Scientist: The target is the mosquito C-type lectin mosGCTL-1: MLTKGITLILLLVLVHSSHGDSTPNRKFYIPSIRANWFKANEFCNSLKMRLVAIRSQEDNDAVARYVRTTSKFTDNCSFWIGASDLADEGTFVWVATGEEVTYTNWRENEPNNEGGNEDCIQLAYIPALNYHWSWNDNTCAGQSLYFICESVECDCVQPF

The starting minibinder is: SEELRDAIFQAQFDARVVAVLRERLRRAREAGDEAEARENASNIEEEEAALEASIREVIRVIREEARRRGLGQ

The predicted pose of the binder on its target:
Amino acid sequence: MLTKGITLILLLVLVHSSHGDSTPNRKFYIPSIRANWFKANEFCNSLKMRLVAIRSQEDNDAVARYVRTTSKFTDNCSFWIGASDLADEGTFVWVATGEEVTYTNWRENEPNNEGGNEDCIQLAYIPALNYHWSWNDNTCAGQSLYFICESVECDCVQPF
Amino acid sequence: SEELRDAIFQAQFDARVVAVLRERLRRAREAGDEAEARENASNIEEEEAALEASIREVIRVIREEARRRGLGQ
């Protein structure tokens, strides 16, 4: 079985990870975990990552390209991303930075705040429903979805 | 190398996810939560496949780098 091989590789991985990891490139990761938005955010943070922030069409395309390379890509897939309006209804922010969301890629007629509790954003590819890497708002606590973490590199988060 | 470092980072990620899922499964079984246990078991199977693929990729990169350097052997 892979148990002993996993142990050896993990030892090598731990050794290498102690030797500088400051890369300027964003890297995206999708764990094989479905969770509500709160748990998804917590999980990314526990790995010293964050839910992905999509601040431009270029970002949206980069995330889409990444998802297409994974086993989670299907004609009916969606993923939590790192924006919510939980702190101030109607105003979405990227929770990892506090930055207000200005670039959007909503599907037609979104956000609709269906049910009044759809305060979190999912990225979706579902051509049958006209989602082409576009956004939908959804209930933060009630939906279990895959989610996209991104690495945070260097100390370039916010100048204080 | 950058390729090796990236492959190792992916394997680190997958290994940590497997560990979390195994703990969730253990807790679900202790609680007698059959639905939660089934969901975690399915997620474990999927993530273990991802981890296996990540480990294979690390090995592939190591062998490829050895071949590139070993062409002078």

All structures and changes in binding here are computed predictions, not measurements.

What happens to binding in the variant with binder edits R24→L and L51→Y?

Colleague: It likely goes down, so the starting design remains the current lead. R24, on binder helix 1, only grazes the target's I33, and L51, on helix 2, has no lasting contact. The variant cannot be placed reliably on the target, and such sparse contacts don't explain why.

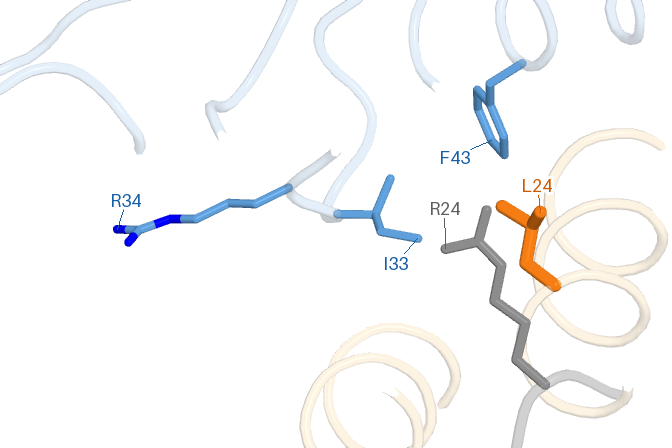
R24→L near target I33, R34 and F43, with the old side chain gray, the new one orange and target residues blue. Only one of the repeated predictions is pictured each time, with dashes for its possible hydrogen bonds; the text follows the consensus of the predictions, so the two can differ.

Scientist: Do D6→M and L21→K compromise binding relative to the current lead?

Colleague: Yes, predicted binding drops sharply. In the lead, D6 forms a salt bridge with target K27, and L21 rests against target I33. No dependable pose emerges for the variant. Methionine cannot keep the charge pair, and lysine brings charge to a hydrophobic contact, so either edit could be responsible.

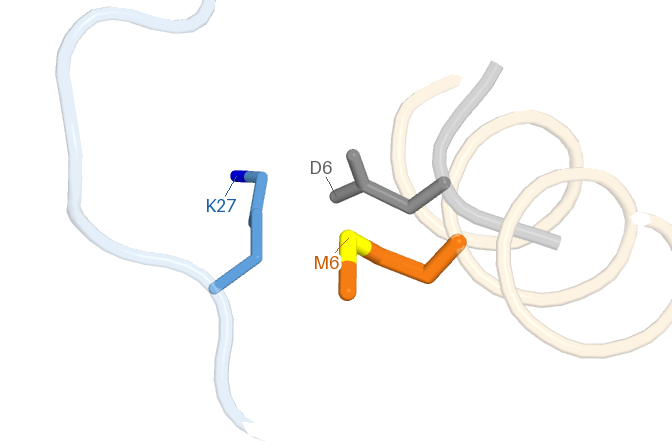
D6→M beside target K27.

Scientist: Would the variant with F9→D and V17→I be preferred for engaging the target?

Colleague: No, the current lead is predicted to bind better. Its F9 brushes target Y29, while V17 nestles against target P31 and F43. The larger isoleucine might fit less well there, but the variant's placement is uncertain and the two edits can't be separated.

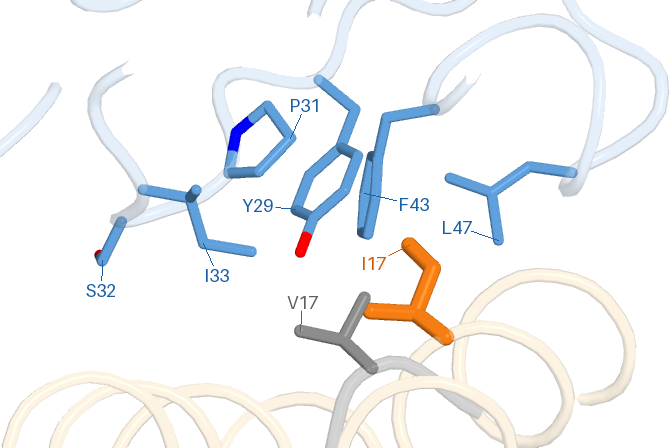
V17→I among target Y29, P31, I33, F43 and L47.

Scientist: Assess whether E47→D with E52→W damages binding.

Colleague: It does; modelled binding suffers badly. Binder E47 lies against target S32 and hydrogen-bonds to it, backbone included, while E52 touches target L2. The variant has no clear pose. Aspartate keeps the charge but may be too short for those bonds, and the bulky tryptophan could also contribute.

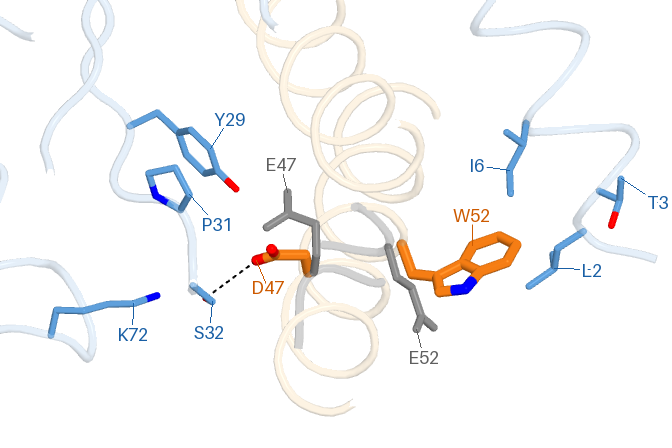
E47→D and E52→W with target L2, I6, S32 and K72.

Scientist: How does the variant with V17→Y and L21→Y compare with the current lead in affinity?

Colleague: It matches the lead closely in the prediction, and isn't kept. V17 and L21 originally meet target P31, F43 and I33. The variant sits differently, with both tyrosines against target K39 and Y17 hydrogen-bonding to target E42. The larger rings seem to trade one set of contacts for another.

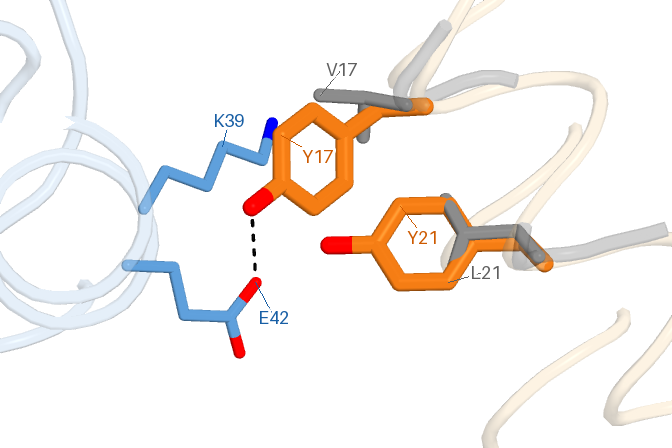
V17→Y and L21→Y near target K39 and E42, with the old binder laid onto the new pose.

Scientist: Is this binder improved by F13→I and R16→L?

Colleague: It appears not; predicted binding worsens. The binder's F13 sits in a largely hydrophobic patch of target Y29, I30, P31, L47 and M49, and R16 leans on that same L47. Both edits could disturb this fit, though the variant yields no trustworthy pose to inspect.

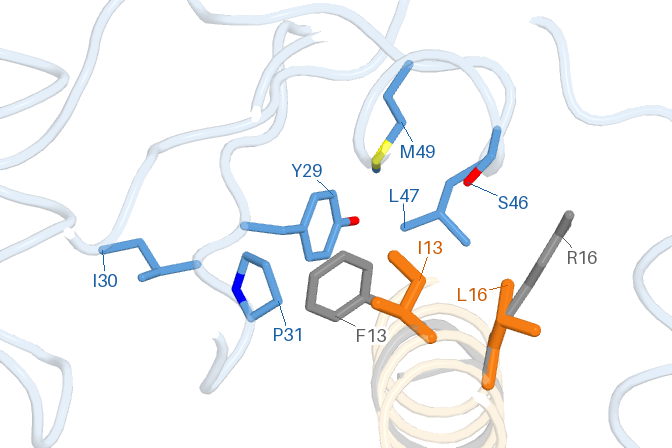
F13→I and R16→L near target Y29, P31, L47 and M49, with the variant laid onto the earlier design's pose.

Scientist: What happens to binding with F13→I alone?

Colleague: It likely goes down, again with no settled pose. This edit is therefore unfavorable by itself. Isoleucine is hydrophobic too, but its shorter, branched side chain probably can't span the patch as a flat phenyl ring does.

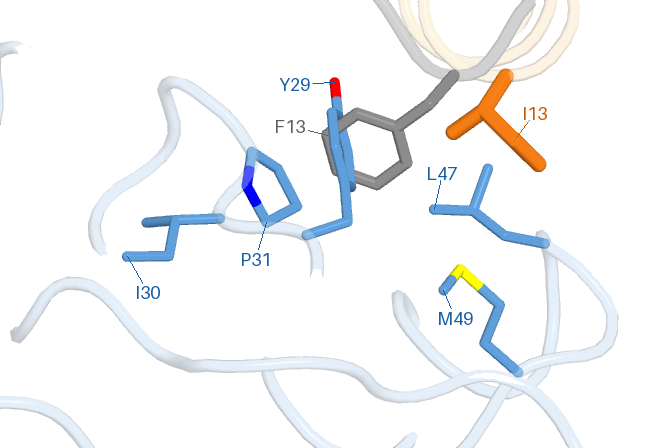
F13→I among target Y29, I30, P31, L47 and M49.

Scientist: Do A15→Y and E46→W compromise binding?

Colleague: Yes, they are expected to weaken it. A15 has no steady partner, but E46 touches target S32, pairs with the charge of target K72 and hydrogen-bonds to target Y146. Losing that carboxylate is a plausible cause, although the variant's position is unresolved and A15→Y may share the blame.

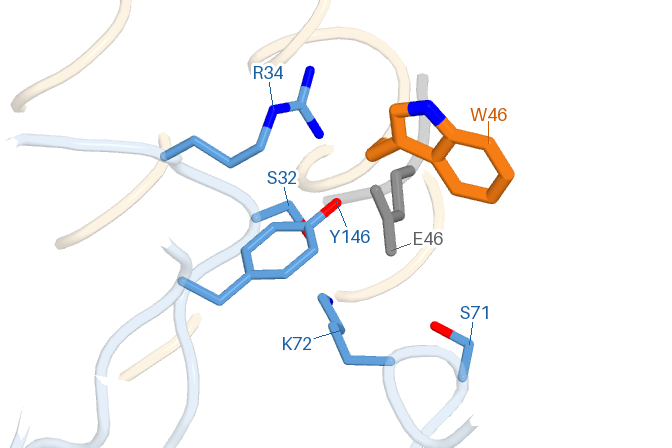
E46→W near target S32, K72 and Y146.

Scientist: Would the variant with Q10→Y and R16→K be preferred over the current lead?

Colleague: Yes, it is predicted to bind better and becomes the current lead. Q10 simply rests on target Y29. Y10 keeps that contact, reaches target Y66 and hydrogen-bonds to the backbone of target F28. K16 touches target L47 as arginine does, and the backbone of binder F13 gains a hydrogen bond to Y29. A ring with a polar tip seems well suited to this aromatic site, though neither edit is tested alone.

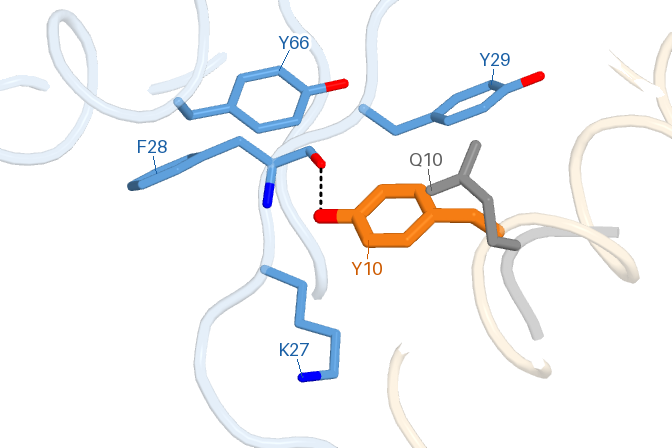
Q10→Y with target K27, F28, Y29 and Y66.

Scientist: Assess whether Y10→F with A11→L damages binding.

Colleague: It does; computed binding falls steeply, and no reliable pose remains. Phenylalanine keeps the ring but lacks the hydroxyl that presumably bonds to target F28. However, A11 only skims target L12, and a larger leucine might crowd that spot, so the hydroxyl's importance remains an inference.

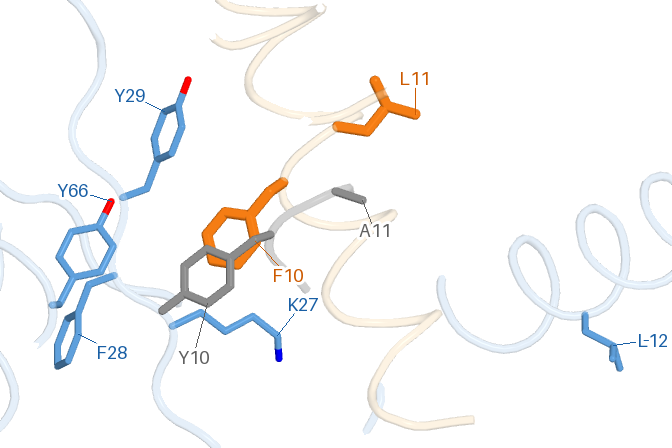
Y10→F and A11→L with target L12, F28, Y29 and Y66.

Scientist: How does the variant with D14→M and N43→Y compare in affinity?

Colleague: It is predicted to fall far short of the current lead. There, D14 hydrogen-bonds to target Y29, and N43 lightly touches target S32 and I33. Methionine would likely give up that bond, and tyrosine might crowd the target loop, but without a credible pose neither explanation is secure.

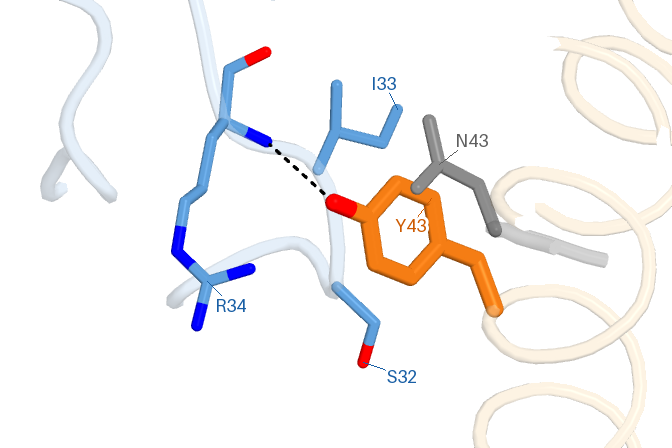
N43→Y beside target S32, I33 and R34.

Scientist: Is the binder improved by R5→E and F9→D?

Colleague: It appears so; predicted binding improves, making this the current lead. F9 lies against target K27 in the previous lead, whereas D9 forms a salt bridge with it and both touches and hydrogen-bonds to target Y29. Position 5 goes from no steady contact to grazing target D21. The binder shifts, so F13 gains contact with target I30 and P31, while Y29 loses its hydrogen bonds to binder F13 and D14 and its contact with V17.

An acid beside K27 makes chemical sense. Since F9→D also appears in the losing variant with V17→I, its value may depend on the surrounding edits.

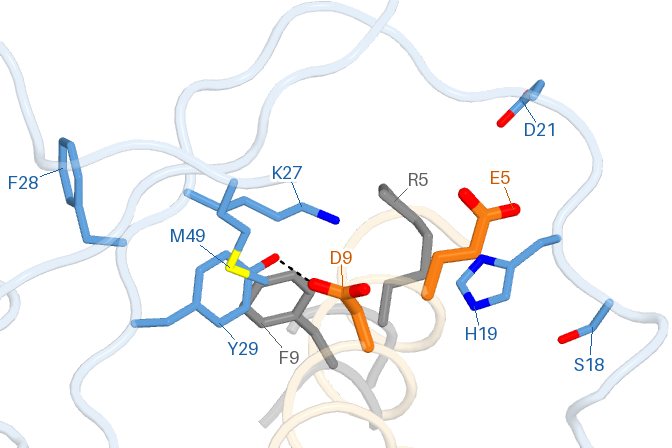
F9→D and R5→E with target D21, K27 and Y29.

Scientist: What happens to binding in the E2→S variant?

Colleague: It likely goes up, and this becomes the current lead. E2, at the start of helix 1, makes only glancing contact with target N25, and S2 has no steady partner. The pose shifts, but the contacts don't explain the gain.

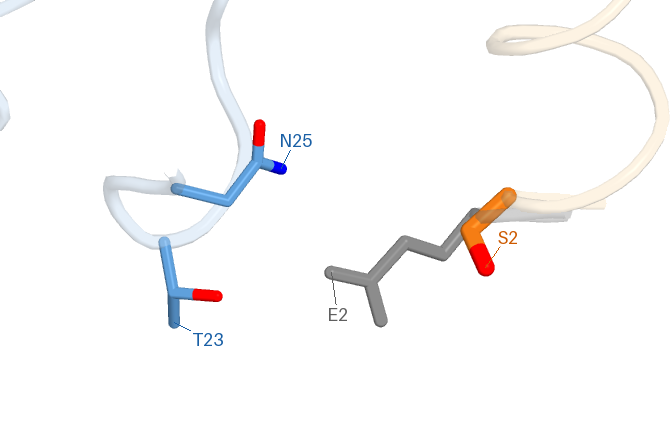
E2→S near target T23 and N25.

Scientist: Do Y10→Q and F13→M compromise binding?

Colleague: Yes, severely, according to the prediction. Q10 loses the bond to target F28 and hardly reaches target Y29 and Y66. M13 keeps target Y29 and M49 but loses I30, P31 and L47. As the binder shifts, its D14 regains a hydrogen bond to Y29, and V17 trades P31 for Y29 and L47. These additions apparently can't make up for removing both rings.

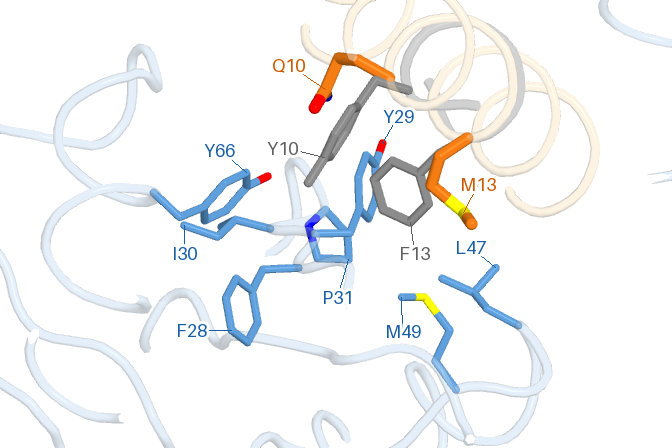
F13→M and Y10→Q with target F28, Y29, P31, M49 and Y66.

Scientist: Would the variant with Y10→R and E46→R be preferred?

Colleague: No, the current lead is expected to bind better. R10 exchanges tyrosine's contacts for a hydrogen bond to target T69. R46 bonds to the backbone of target S32 but loses the links to target K72 and Y146. In the shifted pose, binder K16 bonds to the backbone of target L47, L21 meets target F43, and N43 meets target I33. The lost ring contacts and charge pair probably outweigh those gains.

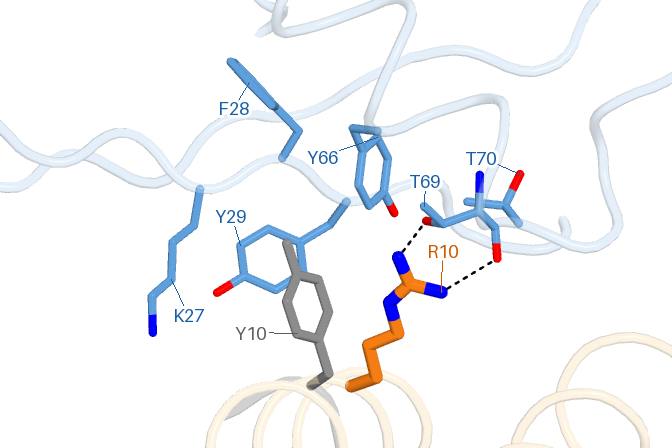
Y10→R near target F28, Y29, Y66 and T69.

Scientist: Assess whether D9→N with E47→A damages binding.

Colleague: It does; predicted binding suffers greatly. Neutral N9 loses the salt bridge to target K27 and the hydrogen bond to target Y29, which it now just brushes. A47 loses the hydrogen bonds to target S32 and scarcely reaches it, and the pose shifts. Removing a polar anchor from each helix probably explains the drop, though their shares are unknown.

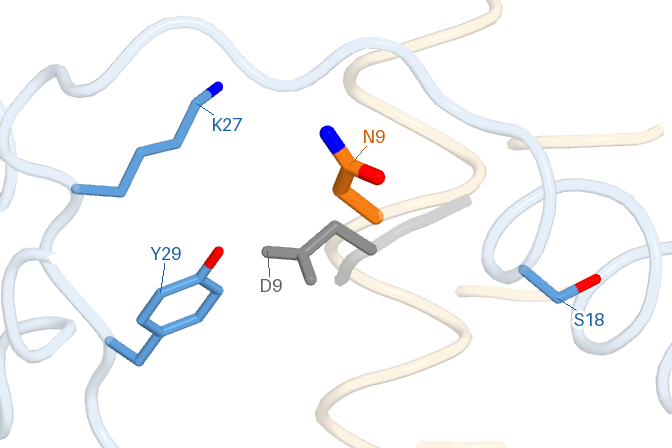
D9→N with target S18, K27 and Y29.

Scientist: Which design is best overall?

Colleague: The current lead, carrying E2→S, R5→E, F9→D, Q10→Y and R16→K. It is predicted to bind far better than the start, with a confidently modelled interface. Its sequence is: SSELEDAIDYAQFDAKVVAVLRERLRRAREAGDEAEARENASNIEEEEAALEASIREVIRVIREEARRRGLGQ

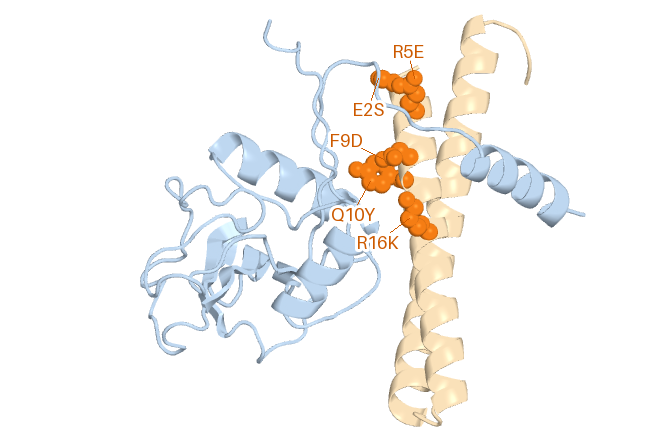
The whole final complex, with the target pale blue, the binder pale orange and side chains that differ from the start as orange spheres.

Scientist: What does this target want from a binder?

Colleague: The predictions favor an aromatic center on helix 1, with F13 spanning target Y29, I30, P31, L47 and M49, and Y10 meeting target Y29 and Y66 while bonding to the F28 backbone. Beside them, the aliphatic V17, V20 and L21 cover target P31, F43 and I33, with binder R24 also against F43.

They favor acids around that center: D6 and D9 facing target K27, E46 reaching target K72 and Y146, and E47 hydrogen-bonding to target S32.

They disfavor isoleucine at position 13, even as a lone edit. On the less direct evidence of paired edits, they also argue against replacing Y10, shortening E47, removing or reversing those acidic charges, and adding bulk at binder positions 11 and 43.